# Interface substitutions in a minibinder against a YdhG-like protein

The starting design was a helical, 66-residue minibinder that laid its first two helices against a YdhG-like domain-containing protein from Flavobacteriales.

Target: MNLESVIEKRGEHCAEELRFTRNLILSSHLGINESIKYGLPFFSLKRIMAYMDVQKGKPIVAFMNGTKFGELSKELDFTGRKRVGHFSLANLNEKRHEILCALIDVAIEYDLGNH

Starting design: MERLSEAERETRREAYFELFEMAKTASPEFKARIDLAMDRIYDRMTKEIGEEQFNELLQEVLDELQ

Computed backbone of the complex, before any changes:
Amino acid sequence: MNLESVIEKRGEHCAEELRFTRNLILSSHLGINESIKYGLPFFSLKRIMAYMDVQKGKPIVAFMNGTKFGELSKELDFTGRKRVGHFSLANLNEKRHEILCALIDVAIEYDLGNH
Amino acid sequence: MERLSEAERETRREAYFELFEMAKTASPEFKARIDLAMDRIYDRMTKEIGEEQFNELLQEVLDELQ
Repeated sequence: MNLESVIEKRGEHCAEELRFTRNLILSSHLGINESIKYGLPFFSLKRIMAYMDVQKGKPIVAFMNGTKFGELSKELDFTGRKRVGHFSLANLNEKRHEILCALIDVAIEYDLGNH
Repeated sequence: MERLSEAERETRREAYFELFEMAKTASPEFKARIDLAMDRIYDRMTKEIGEEQFNELLQEVLDELQ
């Protein structure tokens, strides 16, 4: 099952944003690898740093170490989780796009072992 | 530090191609986000592999889009 099939099964209405954010993550650092795990796209450098999903019809990106992002952790939803933070990709505007970029950047920094 | 395996290059080429493809039919609001992403990519890639290598890769993508 390829990424396109996973996206279309989980929410065709979200496909545009999922494809965009996937490509945004992959283009943020030369060492980022994508893998499909549990039917979801996971992104790693030294370790798995993030994955994407559709929850209740809404696209999200999940940061495995979201509690460790300093002030940027406030941009994440930790409901029901102790460490993994969710960022909604629904209806992004330019301001939230820049927040997403900052989150990706700090996730990369954390994965590389320095903040 | 410049590090660009064939797999790394191909992954980025595919990502850039898809972003340009999406821009063809994007609403103005979505196009603005794609433009921001492309500016970010240019800045990062030219720092990591140099402007000459990045422009070669970008030209390959643009040629494929035609």

All structures and effects came from comparing computed models, not from measurement.

Binder helix 1 ran along the target helix bearing Phe20, Asn23 and Leu26 and reached the loop around Leu30. Binder helix 2 also covered target Phe20 and met another target helix, bearing His97, Cys101 and Asp105. Each mutant was built on and compared with the best design so far, called the working design.

## The target's His97 patch and the helix 1 contacts

The first mutant, with asparagine in place of binder Ala32 and aspartate in place of Arg33, was predicted to perform far worse than the starting design. Ala32 had touched target Glu94, while Arg33 had formed a salt bridge with target Glu17 and lain against Phe20, Leu92 and His97. No reliable pose emerged, possibly because aspartate brought negative charge near Glu17.

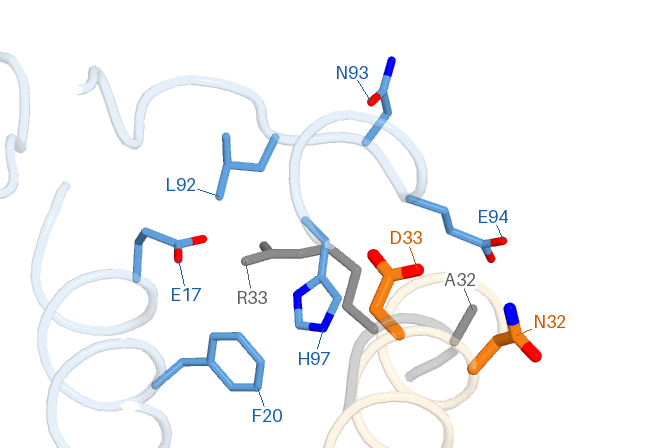
Aspartate in place of Arg33 and asparagine in place of Ala32, laid onto the earlier pose, with old side chains gray, new ones orange and target residues, including Glu17, Glu94 and His97, blue. Each close-up shows one of several predicted models, with close polar atoms joined by dashes; the text goes by what most predictions agree on, which may be fewer bonds.

Phenylalanine in place of Arg3, tyrosine in place of Arg12 and histidine in place of Arg33 were together predicted to be affinity-lowering. Position 3 made no lasting contact either way. Tyr12 traded arginine's hydrogen bonds to the backbone of target Leu26, His29, Leu30 and Ile32 for bonding to that of Ser27. His33 stayed against target His97 but lacked the salt bridge.

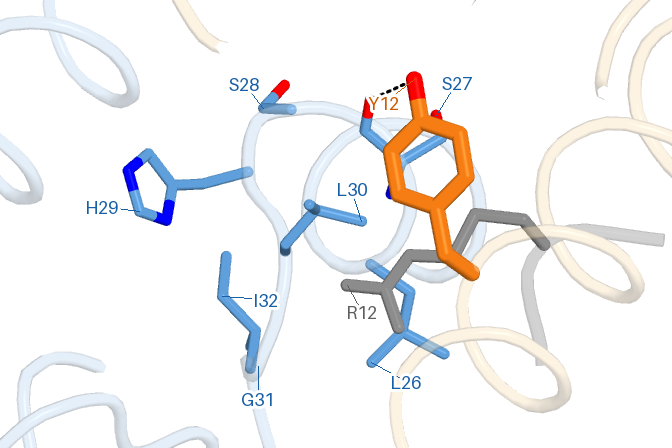
Tyrosine in place of Arg12, beside target Leu26 through Ile32.

The modelled effect of asparagine in place of Arg33, lysine in place of Leu36 and leucine in place of Arg40 was to weaken binding. Lys36 gained a salt bridge with target Glu94, but those from position 33 to target Glu17 and from position 40 to target Asp105 disappeared. The new pairing apparently did not cover the losses.

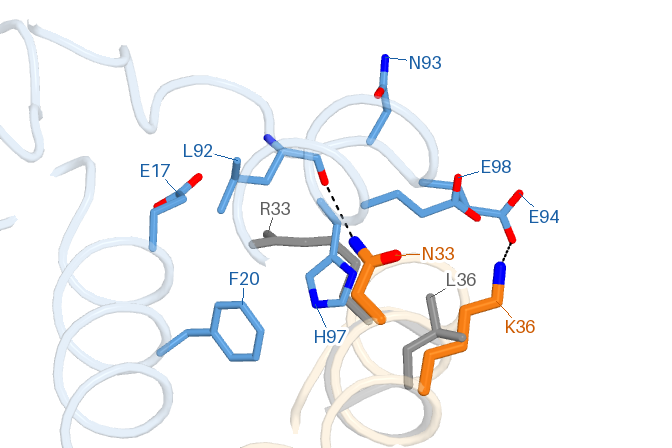
Asparagine in place of Arg33 and lysine in place of Leu36, near target Glu17, Leu92, Glu94 and His97.

With arginine in place of Glu18 and proline in place of Met45, the binder performed worse in the prediction than the working design. Glu18 had bonded to target Arg22 and Asn23, and Met45 had rested on target Leu30. Neither replacement held a contact and the pose changed, perhaps because proline disturbed helix 2 or the target's Arg22 repelled the new arginine.

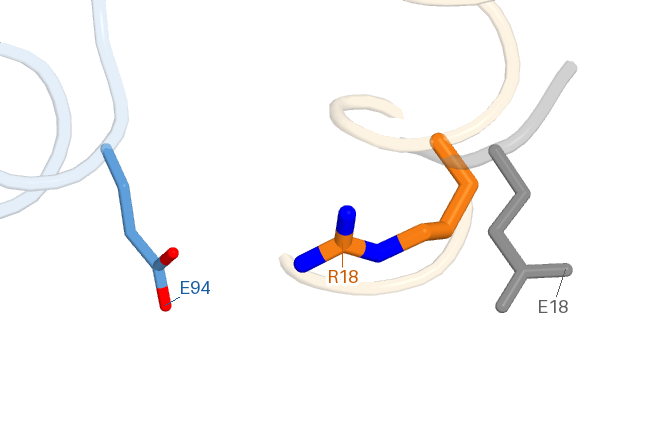
Arginine in place of Glu18, with target Glu94 drawn and the old binder laid onto the new pose.

Glutamate in place of Arg33 was computed to be strongly affinity-lowering. This substitution alone left the binder without a dependable placement. Reversing the charge beside target Glu17 probably turned attraction into repulsion, consistent with the earlier aspartate mutant.

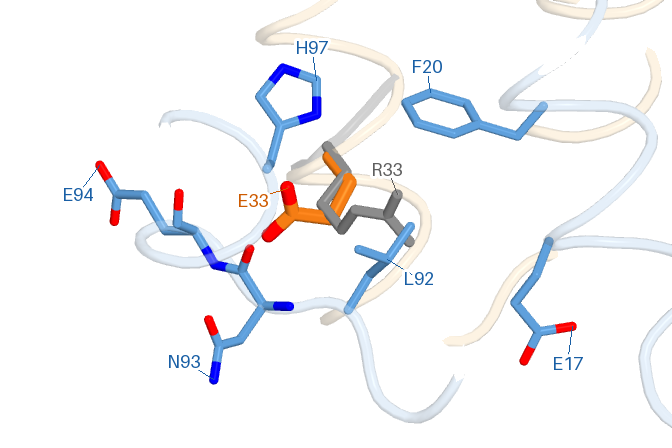
Glutamate in place of Arg33, near target Glu17, Phe20 and His97.

## Around target Phe20 and Asn23

What glutamate in place of Thr11 and isoleucine in place of Phe30 did to predicted binding was weaken it greatly. Thr11 had touched target Leu26, and Phe30 had covered target Glu16 and Phe20. The mutant could not be placed with confidence; either a charge beside leucine or the missing aromatic ring could have been responsible.

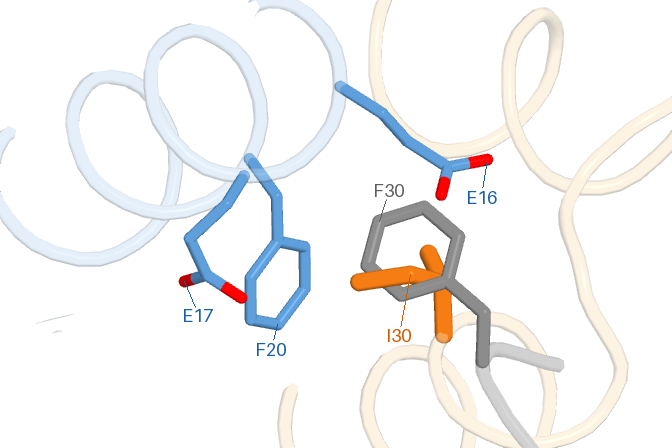
Isoleucine in place of Phe30, near target Glu16, Glu17 and Phe20.

A mutant with histidine in place of Arg3, tyrosine in place of Met22 and asparagine in place of Leu36 was predicted to fare far worse than the working design. Met22 had fitted against target Glu16, Arg19 and Phe20, and Leu36 against target Glu94 and His97. A rigid ring and a polar amide may have been poor stand-ins, but no trustworthy pose was available to check.

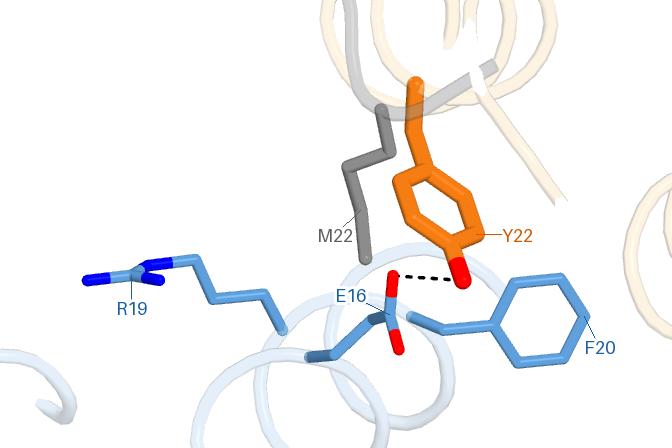
Tyrosine in place of Met22, near target Glu16, Arg19 and Phe20.

Valine in place of Met22 with asparagine in place of Arg44 was modelled as sharply affinity-lowering. Arg44 had bonded to the backbone of target Ser28 and paired with Asp105. Both replacements were shorter and may have failed to reach their partners, although the mutant's placement was unresolved.

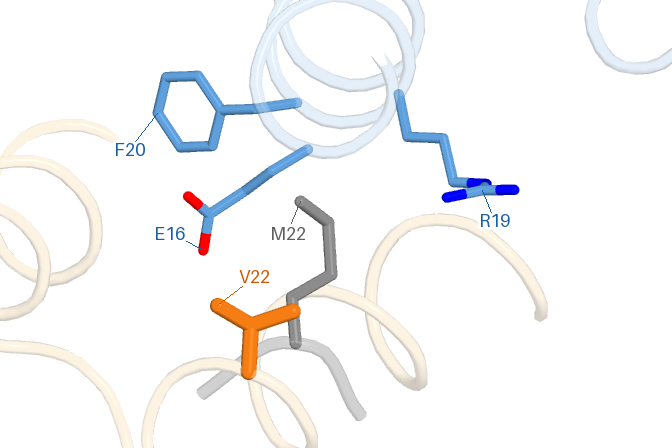
Valine in place of Met22, near target Glu16, Arg19 and Phe20.

The predicted effect of glycine in place of Glu18 was to strengthen binding. Glycine only grazed target Asn23 and gave up the salt bridge with target Arg22, but it also removed a negative charge close to target Glu4. Elsewhere, binder Tyr16 reached target Ser27, and Arg33 reached target Asn93 and Glu94. Relief of repulsion or a small resettling may have outweighed the lost bonds. Gly18 was carried forward.

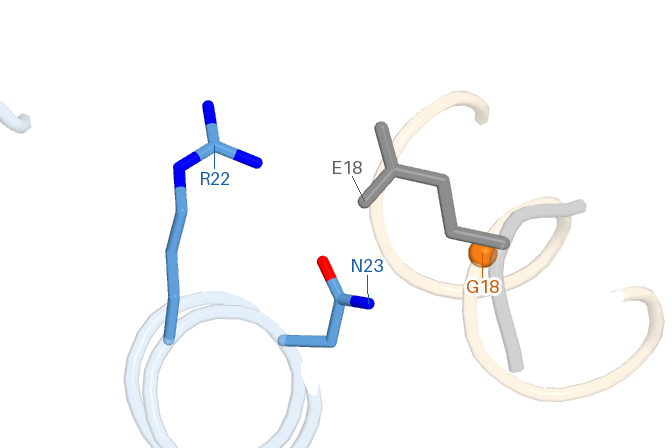
Glycine in place of Glu18, beside target Arg22 and Asn23.

The mutant with glutamine in place of Ala15 was predicted to perform on par with the new working design. Alanine had touched target Asn23; glutamine made a backbone hydrogen bond with it and leaned on target Leu26. Losses elsewhere, including binder Thr11's contact with that leucine, seemed to offset this, and Ala15 stayed.

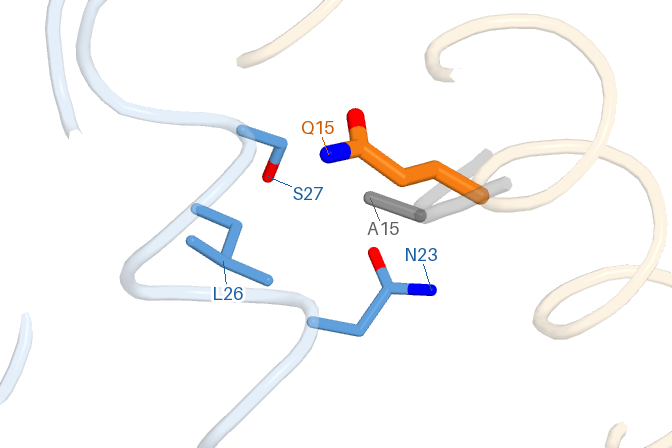
Glutamine in place of Ala15, near target Asn23, Leu26 and Ser27.

Arginine in place of Phe30, valine in place of Ile41 and leucine in place of Glu48 were jointly computed to be affinity-lowering. Val41 and Leu48 preserved the contacts with target Ser27 and Leu30, respectively. Arg30 gained a salt bridge with target Glu17 but left Glu16 and Phe20, making lost aromatic packing a plausible cause.

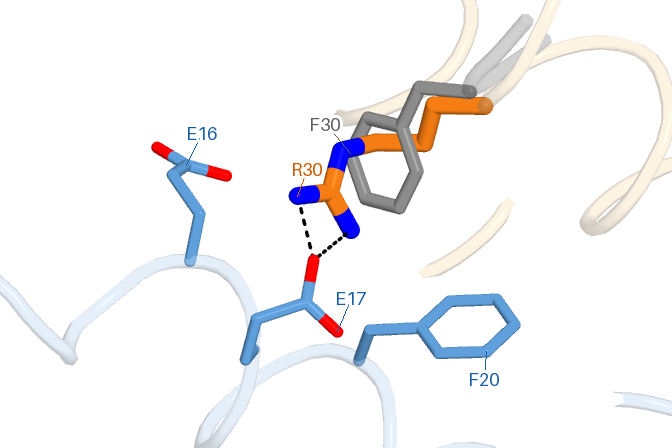
Arginine in place of Phe30, near target Glu16, Glu17 and Phe20.

## From target Leu24 and Leu30 to the Asp105 helix

What phenylalanine in place of both Arg12 and Arg40 did to modelled binding was strengthen it. Phe12 gave up the hydrogen bonds to the target backbone and lay against target Ser27 and Leu30. Phe40 exchanged polar bonds with target Ser28 and Asp105 for packing across Leu24, Cys101, Ile104 and Asp105. That largely nonpolar patch probably suited a ring, though neither substitution was tested alone. Both joined the working design.

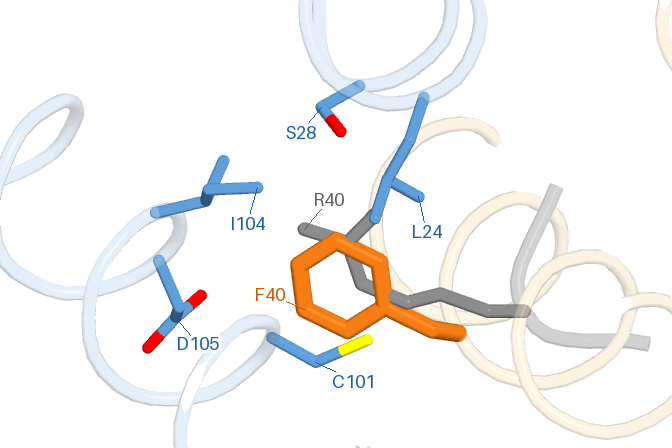
Phenylalanine in place of Arg40, among target Leu24, Cys101, Ile104 and Asp105.

With serine in place of Leu19, methionine in place of Ile41 and lysine in place of Arg44, predicted performance fell far below that of the working design. Leu19 had covered target Phe20 and Asn23, Ile41 had met target Leu24 and Ser27, and Arg44 by now paired with target Glu109 as well as Asp105. No convincing pose remained, perhaps because nonpolar and charged contacts were disturbed together.

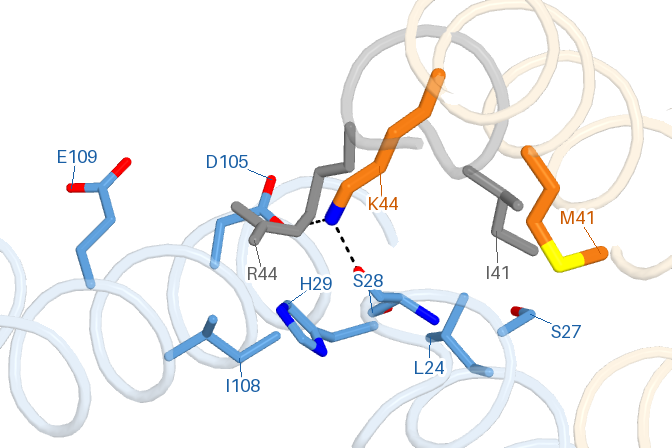
Lysine in place of Arg44 and methionine in place of Ile41, near target Leu24, Ser28, Asp105 and Glu109.

Phenylalanine in place of Ile34, valine in place of Ile41 and lysine in place of Arg44 were predicted to be strongly affinity-lowering as a set. Phe34 scarcely reached target Phe20, where isoleucine had rested, and Val41 lost target Leu24. Lys44 still paired with target Asp105 but lost the bonds to Ser28, His29 and Glu109. Its amine apparently could not reproduce the network of arginine's broader guanidinium group.

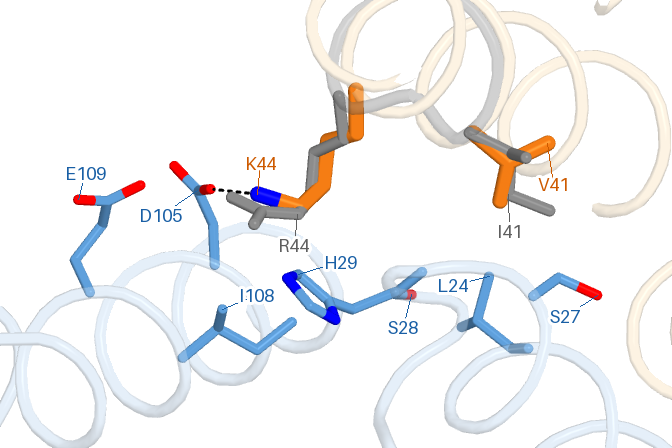
Lysine in place of Arg44 and valine in place of Ile41, near target Leu24, His29, Asp105 and Glu109.

Phenylalanine in place of Leu19 left computed binding about as it was. The ring kept target Phe20 and Asn23 and added Leu24, while binder Arg33 shifted from target Asn93 and Glu94 to Phe20. Extra nonpolar bulk appeared tolerated without benefit, so Leu19 remained.

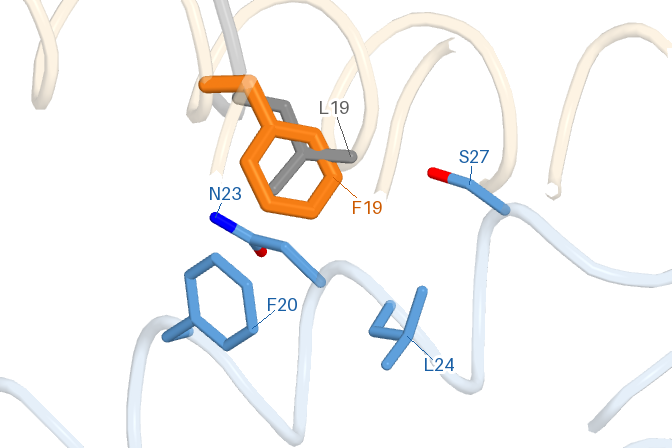
Phenylalanine in place of Leu19, near target Phe20, Asn23 and Leu24.

A mutant with isoleucine in place of Thr11, alanine in place of the binder's own Phe20 and aspartate in place of Glu48 was predicted to outperform the working design. Ile11 offered target Leu26 a more hydrophobic partner, and binder position 20 had no stable contact before or after. Asp48 hydrogen-bonded to target His29, which glutamate had only touched, but stayed near the like charge of target Glu109. Their separate contributions were unresolved, and all were kept.

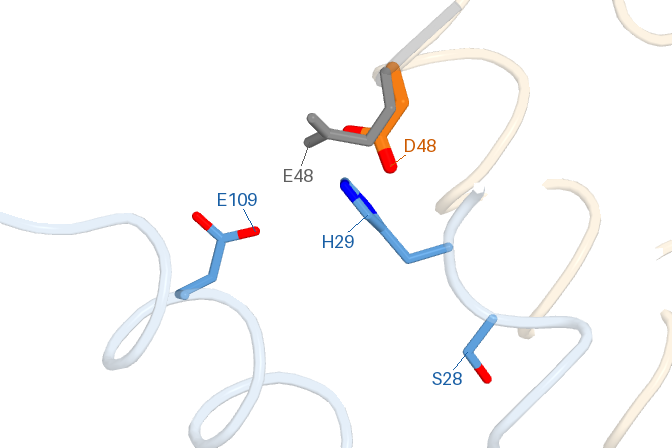
Aspartate in place of Glu48, near target Ser28, His29 and Glu109.

Leucine in place of Phe12, glycine in place of Leu19 and tyrosine in place of Phe40 were together modelled as severely affinity-lowering. The binder had no credible placement. Glycine removed a side chain that had covered target Phe20 and may have loosened helix 1, while the lost ring at position 12 or the added hydroxyl at position 40 could also have contributed.

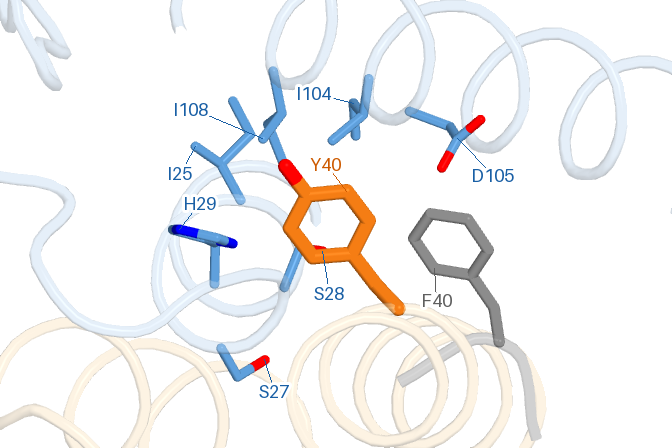
Tyrosine in place of Phe40, laid onto the earlier pose, near target Ser28, Ile104, Asp105 and Ile108.

## What the target wants from a binder

The best design carried Ile11, Phe12, Gly18, Ala20, Phe40 and Asp48. It was predicted to bind far better than the starting design, through a confidently modelled interface.

Final design: MERLSEAEREIFREAYFGLAEMAKTASPEFKARIDLAMDFIYDRMTKDIGEEQFNELLQEVLDELQ

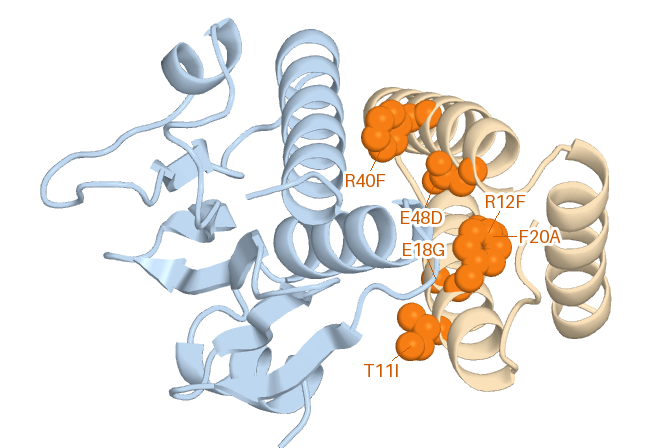
The final complex, with the target pale blue, the binder pale orange and side chains that differ from the start as orange spheres.

The predictions favored a nonpolar cover over target Phe20, supplied by binder Leu19, Met22, Phe30, Ile34 and Ala37. Around it, they favored hydrophobic side chains at binder positions 11 and 41, facing target Leu26 and Leu24, and phenylalanines at 12 and 40, facing target Leu30 and the Cys101 and Ile104 patch. Much of this evidence came from combined substitutions.

Arginine was preferred at binder position 33, against target His97, even though its salt bridge with Glu17 was absent from the final model. It was also preferred at 44, bridging target Ser28, His29, Asp105 and Glu109, with binder Asp48 also bonding to that histidine. Glycine was favored over glutamate at 18.

The clearest thing to avoid was an acidic residue at position 33. Less directly, the predictions argued against shortening Arg44, putting proline in helix 2, and placing small or polar replacements at binder positions 19, 22 and 30.